Biochemist: The target is an unannotated protein from a freshwater metagenome, possibly just one domain of it: MGTPRKCPDCGTKLVPIVFGMPGPELFDQARQGNVILGGCCIMPINPTRGCTQCGWEYMPPPTDEFEEQYLRELLSRDE

The starting binder is an antibody Fv: VH: QVQLVESGAEVKKPGSSVKVSCKASGGSISDLIISWVRQAPGQGPEWMGGIIPKYNLTKYAPKFQGRVTITADDFAGTVYMELSSLRSEDTAMYYCAKTELNPFGQYLDVWGKGTTVTVSS VL: QSVLTQPPSVSAAPGQKVTISCSGSSSRIRYHFVSWYQQLPGTAPKLLIYDNNERPSGIPDRFSGSKSGTSATLGITGLQTGDEADYYCGTSGRSQNFIIVFGGGTKLTVL

Here is the predicted structure of the unmutated complex.
Amino acid sequence: MGTPRKCPDCGTKLVPIVFGMPGPELFDQARQGNVILGGCCIMPINPTRGCTQCGWEYMPPPTDEFEEQYLRELLSRDE
Amino acid sequence: QVQLVESGAEVKKPGSSVKVSCKASGGSISDLIISWVRQAPGQGPEWMGGIIPKYNLTKYAPKFQGRVTITADDFAGTVYMELSSLRSEDTAMYYCAKTELNPFGQYLDVWGKGTTVTVSS
Amino acid sequence: QSVLTQPPSVSAAPGQKVTISCSGSSSRIRYHFVSWYQQLPGTAPKLLIYDNNERPSGIPDRFSGSKSGTSATLGITGLQTGDEADYYCGTSGRSQNFIIVFGGGTKLTVL
Repeated sequence: MGTPRKCPDCGTKLVPIVFGMPGPELFDQARQGNVILGGCCIMPINPTRGCTQCGWEYMPPPTDEFEEQYLRELLSRDE
Repeated sequence: QVQLVESGAEVKKPGSSVKVSCKASGGSISDLIISWVRQAPGQGPEWMGGIIPKYNLTKYAPKFQGRVTITADDFAGTVYMELSSLRSEDTAMYYCAKTELNPFGQYLDVWGKGTTVTVSS
Repeated sequence: QSVLTQPPSVSAAPGQKVTISCSGSSSRIRYHFVSWYQQLPGTAPKLLIYDNNERPSGIPDRFSGSKSGTSATLGITGLQTGDEADYYCGTSGRSQNFIIVFGGGTKLTVL
């Protein structure tokens, strides 16, 4: 399955999430609803698309064992 | 600890607008992220929108898009929410709340006491 | 319709334990973060739990949060009559989009 184009919860088109220190152009894109600001704290795995309506975010599948372990730890801290 | 206080209760006629203020005590609003949440009688809270004043960045729930405007005045230390084209179903308690960000999630950690907006003819 | 579903009501006797569920899509509950809010009669909501299972300062440890699969759970032990309130879950993602989606709420009655 590829990256989803629509939010599974509300059906709205997903937009990219962009991490890092935003410049003026990125802020303008965010104001227009074309991107979501991710914040400056980049982790080994980050969401890459999000819903501007209901806040749902797509977490991509891990690409190596380090990312797999990080995701497993993130999901298990619920317990 | 930041404290938030909404402006006083309002009674409005259908078709008019209301502008509610939210004043933060003890600091500049530019360091805050403020959400507006409403709650109709007997119902749950409903996120309306929010603002990051530092970036002049607003977000609105789809239900309110086109009717709500959220602005900030750094000098006054105040965030405003204006809701237009009022209807009776807009009768509710309106809260401002501080949105807390951290690496793992977002939540509303400080809430104002709320203010009632009543829409009646 | 709410993306988060809670039972409309739960009840238990003083001293007992109760759980309140918050159900959503598997991808929302699994990959997002849950907060819980208590609303006593006539008052504003108050944060009880953030980041799925963390308590803010001043919240007693008889309030707990967890999540698994398609569901998040608020647990309350040692029930007191003062715990009668409405309880709401909320979810958010990790990014700075600051949108919070609330559940429909659960009325807790202490009999």

Where does it sit?

Structural biologist: Every structure and binding outcome here is a computed prediction, with nothing measured. Numbering is sequential along each chain; H: and L: mark the binder's heavy and light chains, and target residues have no prefix. CDR-L1 lies against Trp56, Glu57 and the helical Leu71 and Leu75. CDR-L3 reaches Ile36 to Gly39 and Thr52 to Glu57, while CDR-H2 meets the helix bearing Phe27 and Arg31.

Biochemist: L:Ser27 hydrogen-bonds to Trp56, and L:Val101 rests on Cys54. What is your verdict on L:Ser27Thr with L:Val101Leu: help, hindrance or neither?

Structural biologist: A predicted help, and this becomes the working design. Both positions keep their contacts. Elsewhere, L:Phe33 gains Leu74 and L:Lys67 gains Leu75, while contacts with Asp78 disappear. The slightly larger side chains may fit more snugly, though neither can take sole credit.

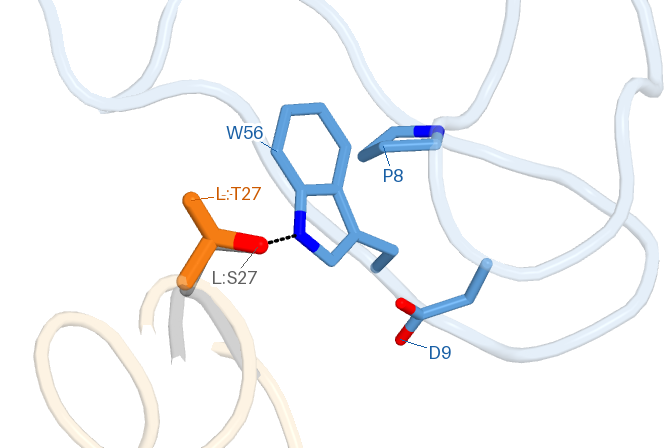
L:Ser27Thr, old side chain gray and new orange, with target residues Pro8, Asp9 and Trp56 in blue. Here and below, any dashes link polar atoms that lie close in one sampled model; only those that persist from model to model count as bonds in the text.

Biochemist: H:Tyr55 touches Phe27 and Leu37; L:Asn97 touches Ile36 and hydrogen-bonds to the Cys51 backbone. Hypothetically, would H:Tyr55Met with L:Asn97Met make binding worse or better?

Structural biologist: Far worse, by prediction, with no reliable placement of the binder. Methionine cannot replace the hydrogen bonding of an amide, which may matter, but the aromatic ring goes at the same time.

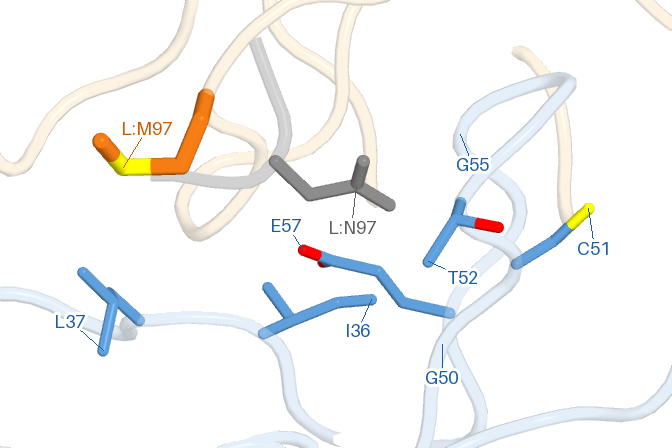
L:Asn97Met near target residues Ile36, Cys51 and Thr52.

Biochemist: L:His32 lies on Trp56 and bonds to the Glu57 backbone. L:Gln96 touches Gly39 and pairs backbones with Leu37. With L:His32Ser and L:Gln96Asp, would the binder lose grip?

Structural biologist: Yes, its modelled grip loosens sharply, leaving no trustworthy contacts to read. Both side chains shrink, and aspartate may put a poorly tolerated charge beside the nonpolar Leu37.

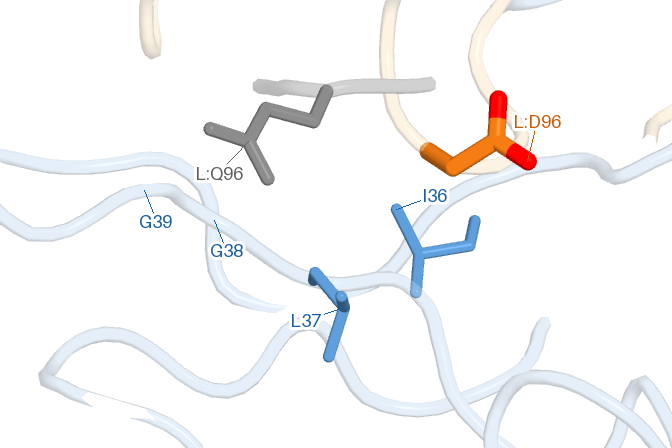
L:Gln96Asp laid onto the earlier design's pose, beside target residues Ile36 to Gly39.

Biochemist: Back to the tyrosine on Phe27 and the asparagine on Ile36 and Cys51. Is H:Tyr55Gly with L:Asn97Arg worth it?

Structural biologist: Probably not; binding is predicted to fall steeply, and the binder's position is uncertain. Glycine offers Phe27 no side chain, and arginine may be too long for the asparagine's place.

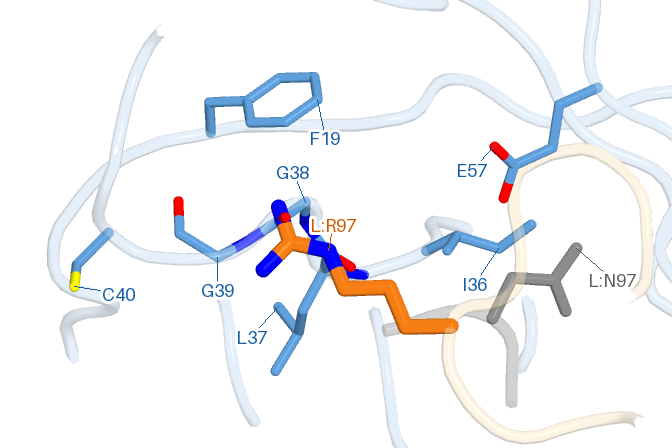
L:Asn97Arg laid onto the earlier design's pose, near target residues Phe19, Ile36 and Glu57.

Biochemist: L:Tyr31 covers Met59, Leu71 and Leu75, and L:Leu101 meets Cys54. What is the net effect of L:Tyr31Lys with L:Leu101Tyr?

Structural biologist: A large net loss in computed binding, without a dependable structure. Lysine would bring a charge to a hydrophobic patch, and tyrosine may not suit the space by Cys54. Either mutation could be responsible.

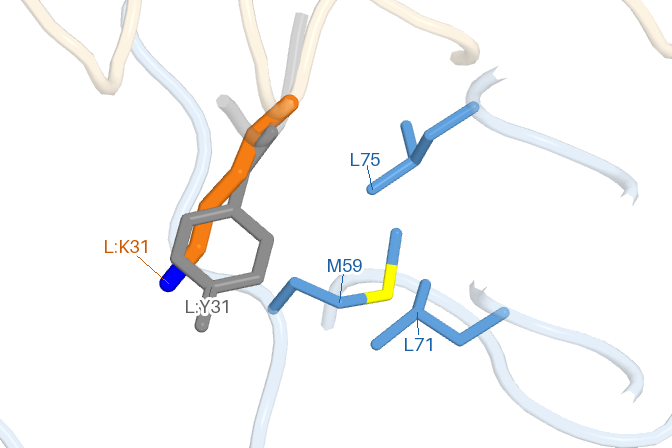
L:Tyr31Lys with target residues Met59, Leu71 and Leu75.

Biochemist: L:Thr27 hydrogen-bonds to Trp56. L:Ser95 touches Ile17 and Gly38 and bonds to Glu57 through both backbone and side chain. Would L:Thr27Ile with L:Ser95Leu help or hinder?

Structural biologist: They are predicted to hinder greatly, and no convincing complex emerges. Each mutation removes a hydrogen-bonding hydroxyl, and leucine probably needs more room than the serine has.

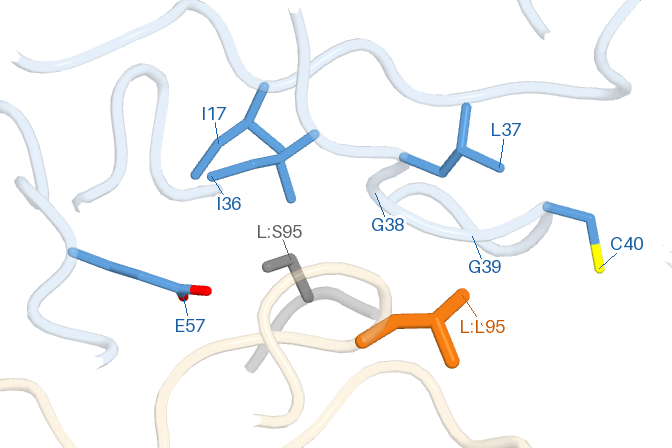
L:Ser95Leu laid onto the earlier design's pose, among target residues Ile17, Gly38 and Glu57.

Biochemist: H:Tyr55 still lies against Phe27 and Leu37, while L:Asn53 in CDR-L2 only grazes Ser76. Would H:Tyr55Phe with L:Asn53Asp bind better or worse?

Structural biologist: Worse, in the prediction. Phenylalanine keeps Phe27 and makes a backbone hydrogen bond to Arg31 but leaves Leu37. The aspartate hardly reaches Arg77, so its charge seems to earn little. H:Pro103 also loses Met43 and L:Lys67 loses Leu75, so thinner packing may explain the drop.

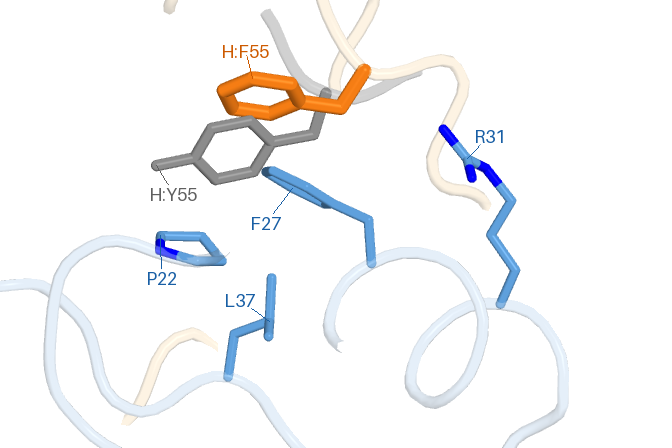
H:Tyr55Phe with target residues Phe27, Arg31 and Leu37.

Biochemist: Take the threonine on Trp56 and the glutamine on Leu37 and Gly39. Would L:Thr27Ser with L:Gln96Ser weaken the hold?

Structural biologist: Yes, the expected hold is far weaker, with the contacts unresolved. Serine at L:27 bonds to Trp56 in the starting design, so I suspect the shortening at L:96, though this pair doesn't isolate it.

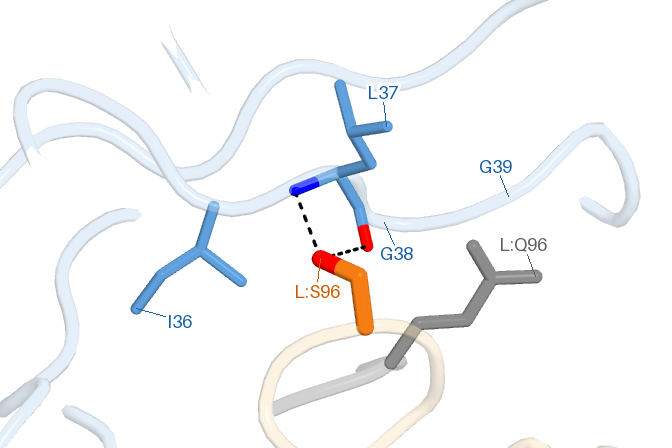
L:Gln96Ser beside target residues Ile36 to Gly39.

Biochemist: H:Asn56 just brushes Arg31, and L:His32 contacts Trp56 and Glu57. Are H:Asn56Asp and L:His32Met worth making?

Structural biologist: Probably, yes. A gain in binding is predicted, and both join the working design. H:Asp56 makes a backbone hydrogen bond to Arg31, whose positive charge may also favor an acid nearby. L:Met32 gives up the Glu57 bond and settles against Gly55 and Trp56, where a flexible nonpolar chain plausibly fits well. L:Lys67 loses Leu75. Either mutation could supply the gain.

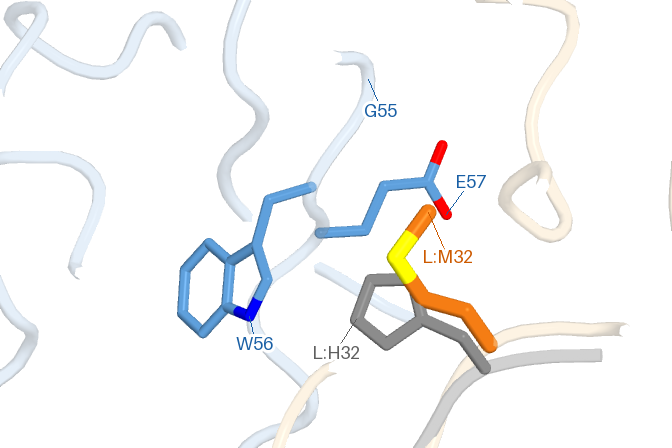
L:His32Met with target residues Gly55, Trp56 and Glu57.

Biochemist: L:Arg30 leans on Leu75, and L:Gln96 remains on Leu37 and Gly39. What do L:Arg30Gly and L:Gln96Ser do on balance?

Structural biologist: They bring a large predicted loss, with no credible arrangement of the complex. Glycine removes the side chain on Leu75 and may loosen CDR-L1. L:Gln96Ser has now accompanied steep losses with different partners, which adds to the suspicion.

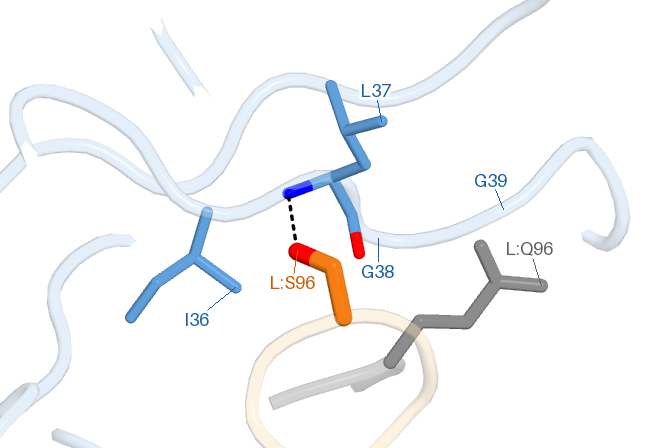
L:Gln96Ser with target residues Ile36, Leu37, Gly38 and Gly39.

Biochemist: L:Asn97 bonds to the Cys51 backbone, and L:Ile99 spans Thr52 to Gly55. What is your verdict on L:Asn97Asp with L:Ile99Leu?

Structural biologist: A severe hindrance to modelled binding, conservative as they look, and the binder cannot be placed with confidence. Aspartate lacks the amide's hydrogen bond donor, and leucine branches differently from isoleucine. This stretch may demand exact chemistry, exact shape or both.

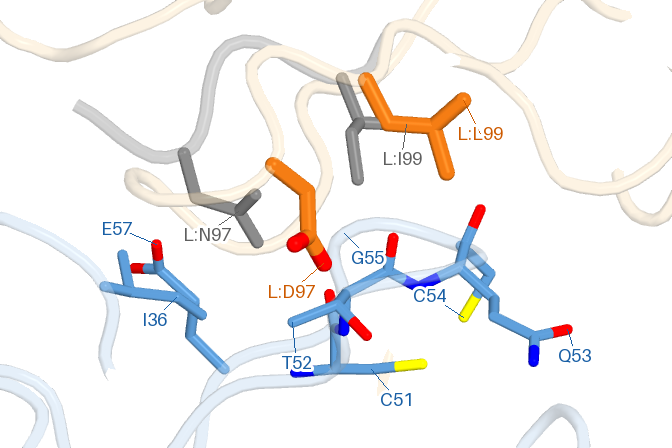
L:Ile99Leu and L:Asn97Asp laid onto the earlier design's pose, near target residues Ile36 and Cys51 to Gly55.

Biochemist: L:Met32 sits on Gly55 and Trp56, and L:Leu101 on Cys54. Suppose we had L:Met32Phe with L:Leu101Tyr: worse or better?

Structural biologist: Much worse, as computed, and the new contacts are too uncertain to describe. Rigid rings at both positions may crowd the stretch from Cys54 to Trp56. L:Leu101Tyr also appears in an earlier large loss, but never alone.

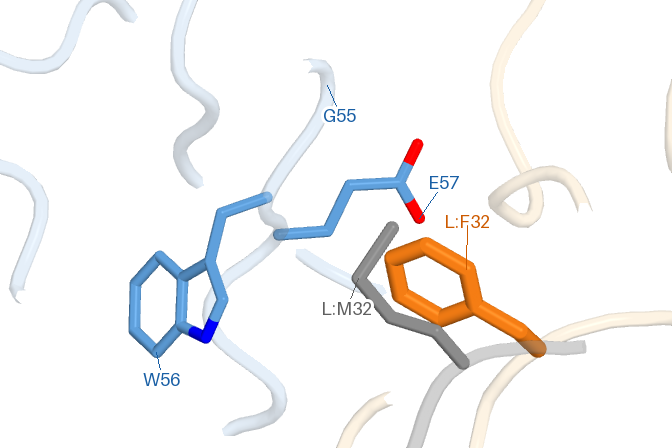
L:Met32Phe with target residues Gly55, Trp56 and Glu57.

Biochemist: H:Leu57 contacts Ala30, Arg31 and Leu37, while L:Gly93 skims Gly55 and Glu57. Would a design with H:Leu57Tyr and L:Gly93Arg lose grip?

Structural biologist: Yes, much of its predicted grip goes, and it has no well-defined position. Both mutations add bulk. Arginine may find no room where glycine sits, or may alter the shape of CDR-L3.

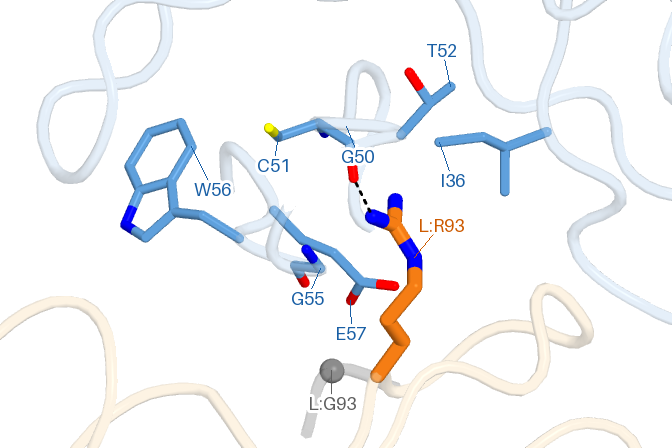
L:Gly93Arg near target residues Gly55, Trp56 and Glu57.

Biochemist: H:Tyr55 touches Phe27 and Leu37, now with a backbone bond to Arg31, and L:Leu101 touches Cys54. Is H:Tyr55Ser with L:Leu101Phe worthwhile?

Structural biologist: Not for binding; little change is expected, so the working design stays. Serine keeps only Phe27, and phenylalanine keeps Cys54. H:Leu57 picks up Phe27, perhaps compensating, while L:Ser95 loses Gly38. The H:55 ring thus seems dispensable here, which points toward L:97 in the earlier pairings. A ring also fits at L:101, so the trouble in the tyrosine designs may be its hydroxyl or the partner mutations.

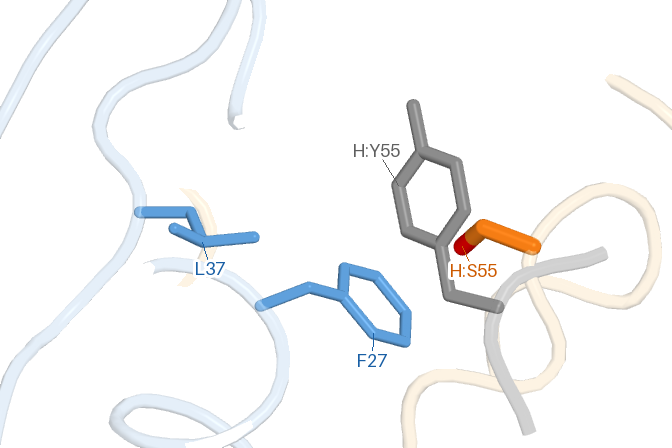
H:Tyr55Ser with target residues Phe27 and Leu37.

Biochemist: L:Arg94 lies along Phe19, Met43 and Pro47 and hydrogen-bonds to Asn46, with its backbone bonded to Glu57. L:Gln96 has Leu37 and Gly39. What is the net effect of L:Arg94Leu with L:Gln96Trp?

Structural biologist: A net gain in predicted binding, and both enter the working design. Leucine keeps Pro47 and the Glu57 bond, trading the other contacts for Leu74. Tryptophan retains the glutamine's contacts, backbone bond included. H:Tyr55 loses Leu37 and H:Pro103 loses Met43. Better hydrophobic coverage of Leu74 or Leu37 could explain the gain, but the mutations' shares are unknown.

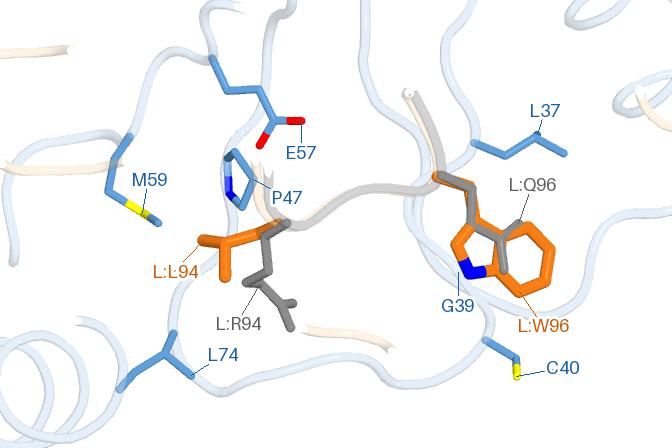
L:Arg94Leu and L:Gln96Trp with target residues Leu37, Gly39, Pro47, Glu57 and Leu74.

Biochemist: Which design is best overall?

Structural biologist: That one, carrying H:Asn56Asp, L:Ser27Thr, L:His32Met, L:Arg94Leu, L:Gln96Trp and L:Val101Leu. It is predicted to bind far better than the start, with moderate confidence in its interface. Its sequence is: VH: QVQLVESGAEVKKPGSSVKVSCKASGGSISDLIISWVRQAPGQGPEWMGGIIPKYDLTKYAPKFQGRVTITADDFAGTVYMELSSLRSEDTAMYYCAKTELNPFGQYLDVWGKGTTVTVSS VL: QSVLTQPPSVSAAPGQKVTISCSGSSTRIRYMFVSWYQQLPGTAPKLLIYDNNERPSGIPDRFSGSKSGTSATLGITGLQTGDEADYYCGTSGLSWNFIILFGGGTKLTVL

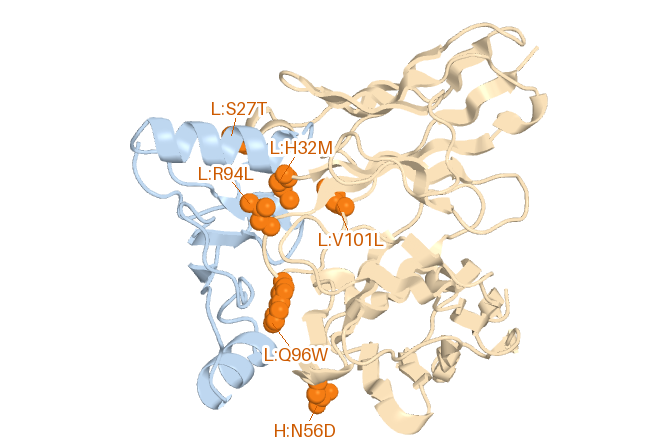
The final complex, target pale blue and binder pale orange, with side chains that differ from the start as orange spheres.

Biochemist: So what does this target want from a binder?

Structural biologist: The predictions favor an interface carried mainly by CDR-L1 and CDR-L3. Around Trp56, that means a hydroxyl at L:27 and a flexible nonpolar chain at L:32, with L:Arg28 pairing with Asp9 and L:Tyr31 on Met59. In CDR-L3 they favor leucine at L:94, a small hydroxyl at L:95 for Glu57, a large side chain at L:96 against Leu37, asparagine at L:97 for the Cys51 backbone, isoleucine at L:99 and a nonpolar residue at L:101. In the heavy chain, aspartate at H:56 suits Arg31, and H:55 appears to have some latitude.

They disfavor designs with short side chains at L:96, a replacement for L:Asn97, bulk at L:93 or L:95, lysine at L:31 or tyrosine at L:101. Because the mutations come in pairs, each preference at a single position remains an inference.